Substitutions in a nanobody against a Parvibaculaceae lipoprotein

The target is the putative lipoprotein FIG002577 from Parvibaculaceae, possibly one domain of it: MSENRHYEDAEAASGLELRLEEFFDGSLDAQGEFRDPFGRVRRTFHAHVTGKREGDTIRIHEKFHYHDGEIDEREWVIRAHGDGRYTGEATDVVGVAEGKVEGPRLRWSYPIDLPIGGRAWRLNFDDEFELCEPDALVNTASVKKFGLPFGTVRQTISRRTSSSS

The starting design is a 119-residue nanobody: QVQLVESGGGLVQAGGSLRLSCAASGIIYRIDIMGWYRQAPGKERELVAGIEIYGSGTYYADSVKGRFTISRDNAKNTVYLQMNSLKPEDTAVYYCAALDKYRYFLLYWGQGTQVTVSS

Structure prediction before any mutation:
């Protein structure tokens, strides 16, 4: 993936502010892909995401469906600290993820234990979230081991405006 | 194991050219795609270019498209990076990288070769 450091200027003028506890509250859908270190798509996925806000905490359940039939689940507990700082925990995240929202954007990094090929790998995820519309978020993650590239994830996460529930 | 040895780095003035080589040895049948990453001081490694060893695909970072060309010589287990119209921002250590055919997240790395582009 070519890294385009100019992408932030397009959204900074919009006035959008990302608040995780608001954006993820309710039902959402995600569609995305995983690319190897040379940018080739290796997996695609969709996910059903359900968040439930309680005060300054949002609990997020993600259910991933990969194109090869694998299903995976993750739960996050994320706390808003009121100054744009967030902390988050999940069962496969090592320790506590920390980040700060600046306008439409959040960057945060965390170690995570992922099963790949029947073997557990301790990897570092450098996540970036960018609110592109009030109900749509783009997530790009760089996956690394010991600071070296391992692949990337890109997904679009959309709030469901749904009446079906 | 796969070993990767880079050569061809050096000092060049802006607008000039360099050609990097990366020779692979060891269990080379494990290599799916080879190419180049680079790392400038204080920055993370970034993809520059890649070429499939047994296929036809080539891949380039947007910042080098039109200026850099990757090629291969499978008889010598070597890939080349022709770098033209070099700019000071191309200054970095250039690392050869190879992706394992069967473990698609496993990269093999070379030791790096310095490219310095003076203005």

All structures, and every verdict on whether binding rises, falls or holds, are computed rather than measured. Numbering runs sequentially along each chain, not by an antibody scheme. Residues belong to the binder unless marked as the target's.

The nanobody sits on a loop and neighboring strands. I33, L47, L99 and L107 surround target F38, and Y37 hydrogen-bonds to the backbone of target P37. D32 forms salt bridges with target R40 and R42, E52 with target R40, and E44 with target K144. In CDR3, Y104 and F105 lie against target F34, while framework R45 and W109 meet target L148.

The first mutant is I33A, in CDR1, where the isoleucine touches target F38 and R40. With it in place, the binder is predicted to bind better, and it becomes the running best. A33 keeps only target F38, while Y104 gains target W121 and F105 gains target D36 and P37. The smaller side chain may let CDR3 settle differently.

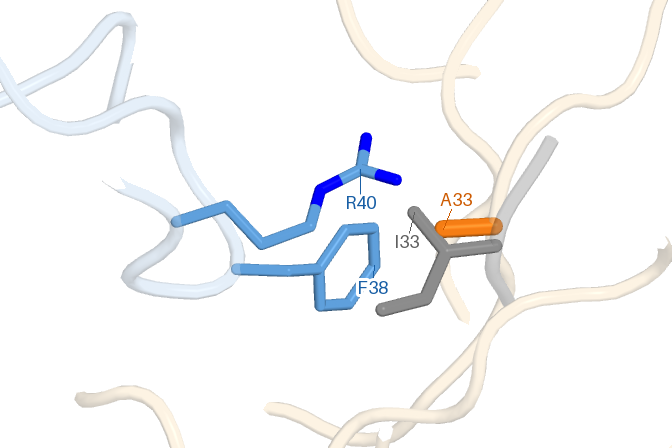
I33A beside target F38 and R40, with the old side chain gray, the new one orange and target residues blue. The close-ups each come from a single predicted structure, whose polar contacts are dashed; the text follows the consensus of the predictions, so the two can differ.

D32E+M34I alters an aspartate paired with target R40 and a methionine that grazes target F38. If both substitutions are made, binding is expected to be far worse. E32 bridges to target R40 and R42 but also approaches target D36. Repulsion between the acids may contribute, though this mutant cannot separate the two changes.

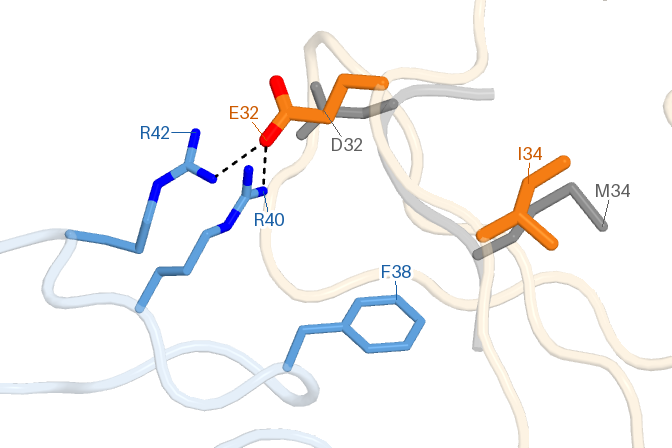
D32E+M34I with target F38, R40 and R42.

F105D replaces a ring that contacts target F34, D36, P37, R42 and F150. Introducing it sharply lowers predicted affinity. D105 touches only target W121, and L106 loses target W121 and K145. A charge is probably costly on this largely nonpolar patch.

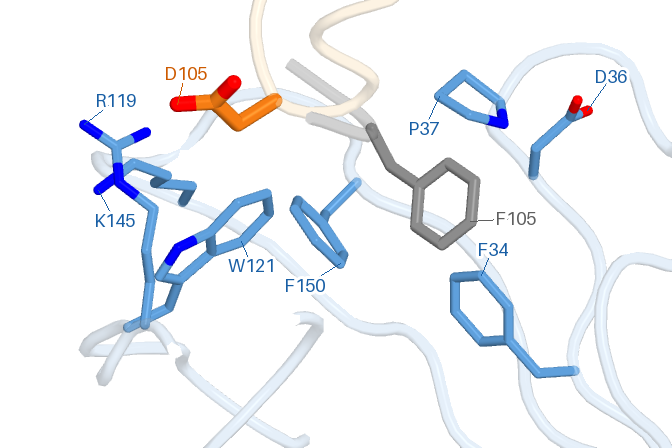
F105D among target F34, D36, P37, W121, K145 and F150.

Y104L+L106G changes two CDR3 residues resting on target W121, with L106 also reaching target K145 and F150. The computed outcome against the running best is a large loss. L104 only skims target I116, and G106 target F150. Shrinking both side chains plausibly leaves too little covering these strands.

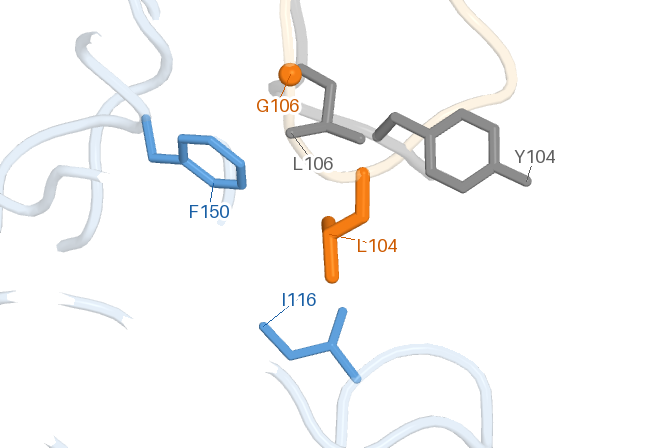
Y104L+L106G near target I116 and F150, with the old binder laid onto the new pose.

In Y29F+A33I+R103N, Y29 has no lasting target contact, A33 touches target F38, and R103 brushes target W121. The combination likely leaves modelled complex formation about the same, and is not carried forward. F29 stays clear, I33 regains target R40, N103 grazes target I116, and Y104 trades target W121 for target F34 and R42. The effects may be small or may cancel.

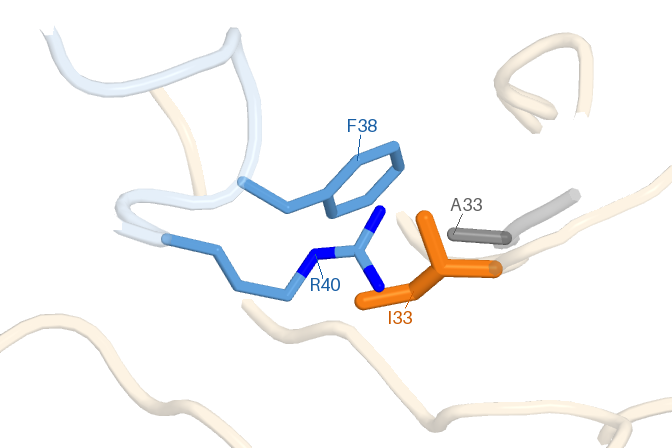
A33I with target F38 and R40.

Consider Y59F+F105L, which changes a CDR2 tyrosine at the edge of target F38 and the ring lying across target F34, P37 and F150. It worsens predicted binding. F59 meets target F38 and G39, while L105 shifts to target W121 and K145, keeping target F150. Y104 and L106 both lose target W121, so a rearranged CDR3 may be the cost.

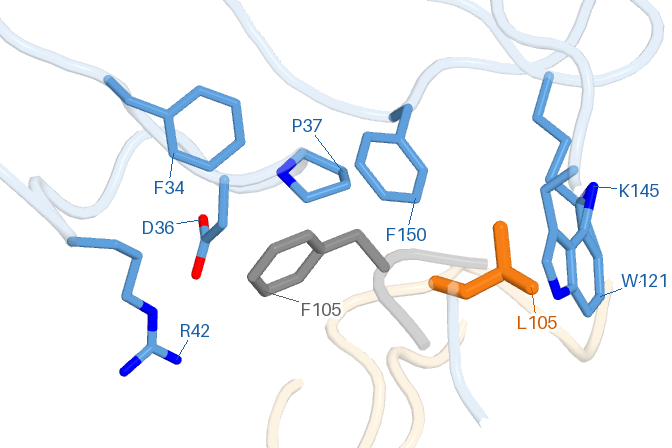
F105L among target F34, P37, W121, K145 and F150.

M34I now comes alone, at the methionine that grazes target F38. With it in place, the binder is predicted to bind worse. I34 makes equally little contact, but Y104 loses target W121 and F105 loses target F34 and D36, each finding other partners. The effect is probably indirect, with the branched side chain altering how the nanobody supports its loops.

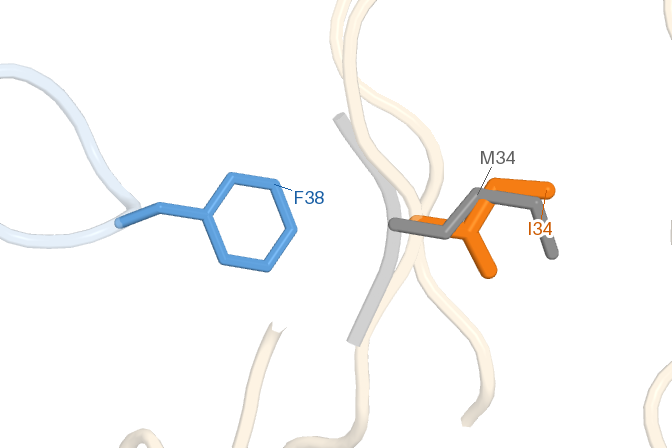
M34I beside target F38.

G35A adds a methyl group to a glycine in marginal contact with target F38. If it is made, binding is expected to be far worse. No reliable pose emerges, so there are no new contacts to read. Glycine may leave room that target F38 or neighboring binder side chains need.

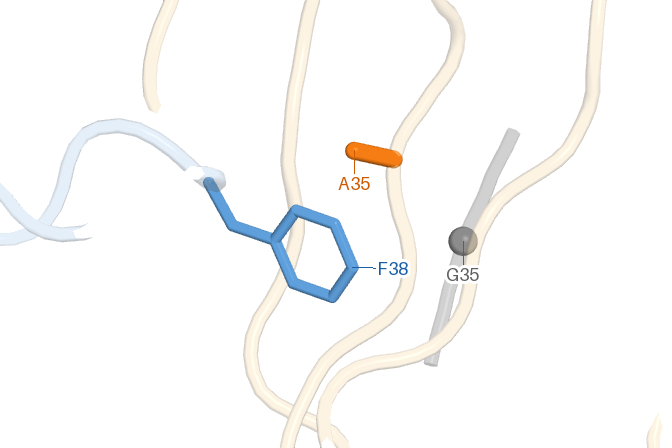
G35A beside target F38.

Y59L+L99S+F105M replaces the tyrosine near target F38, a leucine on target P37 and F38, and the ring spanning target F34, P37 and F150. Introducing them greatly lowers predicted affinity. The binder's placement becomes uncertain. Weaker packing around the target loop is a possible cause, but no single substitution can be blamed.

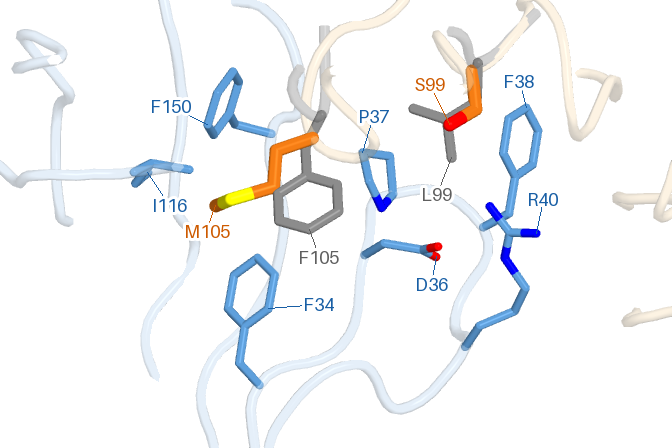
F105M and L99S with target F34, P37, F38 and F150.

F105G+L106D removes that same ring and puts an acid in place of the leucine touching target W121, K145 and F150. The computed outcome is a gain, and both substitutions join I33A in the running best. G105 makes little contact, while D106 keeps the leucine's partners and adds a salt bridge to target K145. Y104 gains target F150. Glycine may let the loop bend so that the charges pair, though neither change is tested alone.

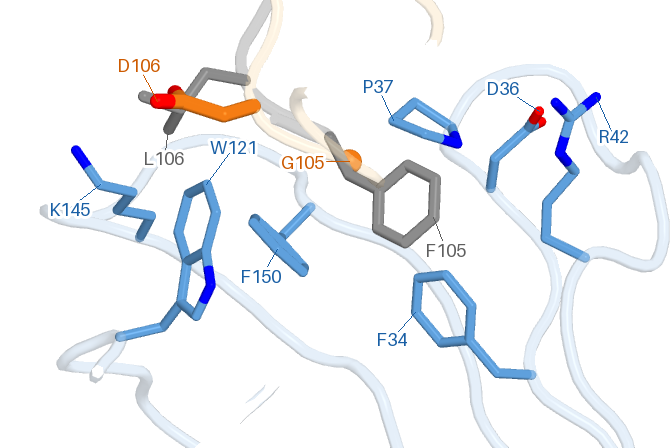
F105G+L106D among target F34, P37, W121, K145 and F150.

A97Q+Y104W enlarges an alanine just reaching target F38 and a tyrosine lying on target I116, W121 and F150. The pair is predicted to strongly disfavor complex formation. Q97 presses on target P37 and F38, and W104 gains target F34 and R43 while leaving target W121. The salt bridges from D106 to target K145 and from D32 to target R42 disappear, suggesting that the added bulk displaces useful charge pairs.

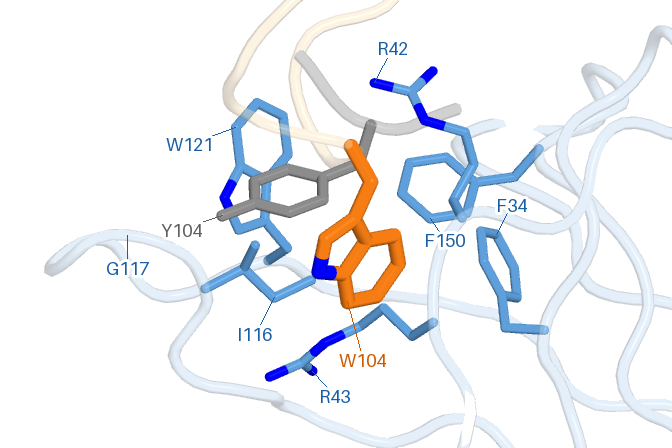
Y104W among target F34, R43, I116, W121 and F150.

Consider L99F, at a leucine that now contacts target D36 and F38. It worsens modelled binding. F99 adds target P37 and R42, but Y104 loses target W121 and F150. The larger ring may gain its contacts at the expense of the rest of CDR3.

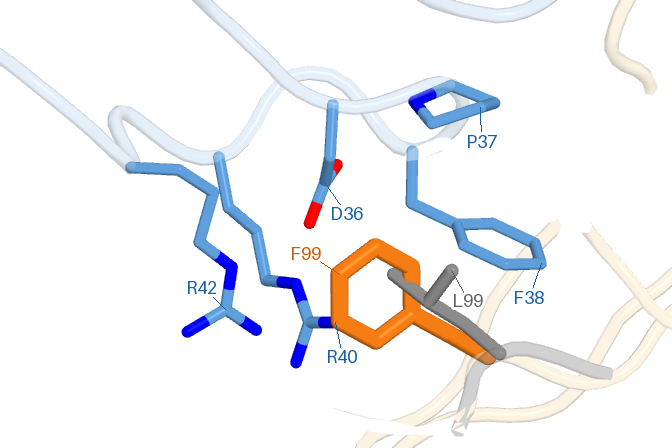
L99F with target D36, P37, F38 and R42.

G105A alters the glycine that skims target P37, P149 and F150. With alanine there, the binder is predicted to bind worse. A105 rests on target F34, P37 and F150, but D32 loses its bridge to target R42, Y37 its packing against target P37, and Y59 its contact with target R40. Even a methyl group may shift how this version of the loop seats.

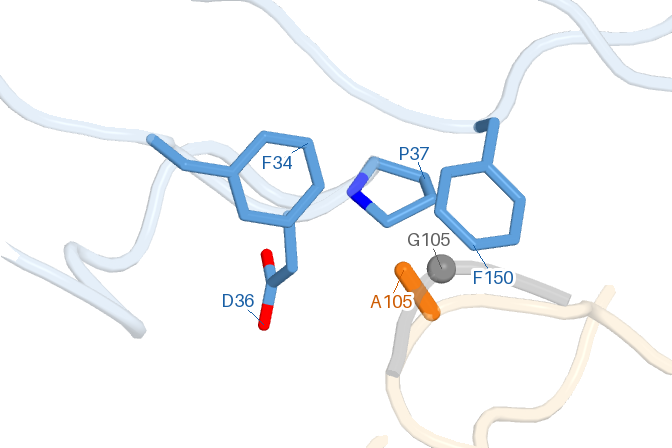
G105A with target F34, D36, P37 and F150.

In L99Y+R103F+Y104R, L99 touches target D36 and F38, R103 brushes target W121 and F150, and Y104 covers those two and target I116. If all three are made, binding is expected to be far worse. The complex has no dependable pose. Crowding at 99 or a charge at 104 could be responsible, but there are no contacts to confirm either.

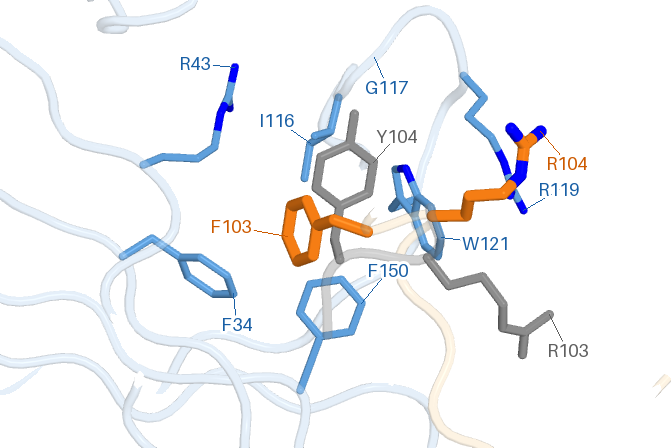
Y104R and R103F near target F34, R43, I116, W121 and F150, with the mutant laid onto the earlier design's pose.

A33I+G57K+R103N changes the alanine on target F38, a CDR2 glycine with no persistent target contact, and the arginine at the fringe of target W121 and F150. Introducing them raises predicted affinity, and this mutant becomes the running best. I33 again reaches target R40 as well as target F38, K57 finds no steady partner, and N103 stays peripheral. The contacts do not readily explain the gain, particularly as alanine was preferred at 33 with the earlier CDR3.

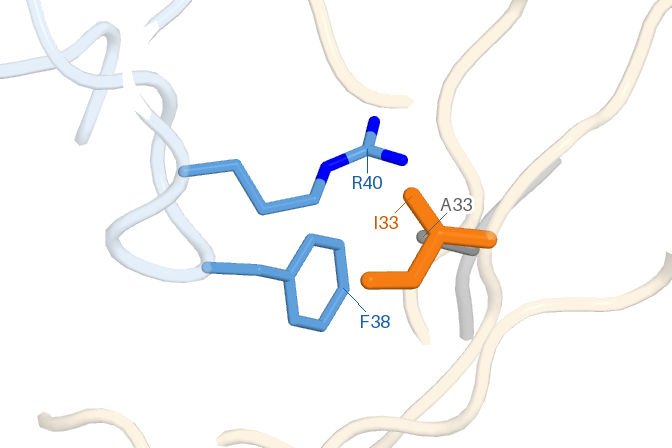
A33I beside target F38 and R40.

That mutant is the best overall, and is predicted to bind far better than the start, with a confidently modelled interface. Position 33 is back to isoleucine, leaving G57K+R103N+F105G+L106D as the net change.

The final sequence is: QVQLVESGGGLVQAGGSLRLSCAASGIIYRIDIMGWYRQAPGKERELVAGIEIYGSKTYYADSVKGRFTISRDNAKNTVYLQMNSLKPEDTAVYYCAALDKYNYGDLYWGQGTQVTVSS

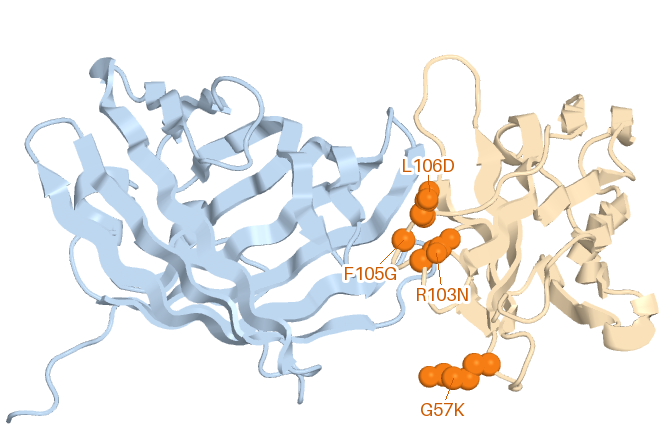
The final complex, with the target pale blue, the binder pale orange and side chains that differ from the start as orange spheres.

Against this target, the predictions favor a close, nonpolar fit around target P37 and F38, supplied by Y37, L47, L107 and alanine or isoleucine at 33, depending on context. R45 and W109 cover target L148 and P149. Acids answer the surrounding positive charges: D32 and E52 at target R40, D32 also at target R42, E44 at target K144, and D106 at target K145. In CDR3, the favored arrangement is leucine at 99, tyrosine at 104 against target I116 and F150, and glycine at 105 together with aspartate at 106.

The predictions disfavor isoleucine at 34, alanine at 35, phenylalanine at 99, aspartate in place of F105 and alanine in place of G105. Mutants that lengthen D32 or replace Y104 also fare poorly, though always alongside other changes. Extra local contact is best avoided when it costs salt bridges or packing elsewhere in the interface.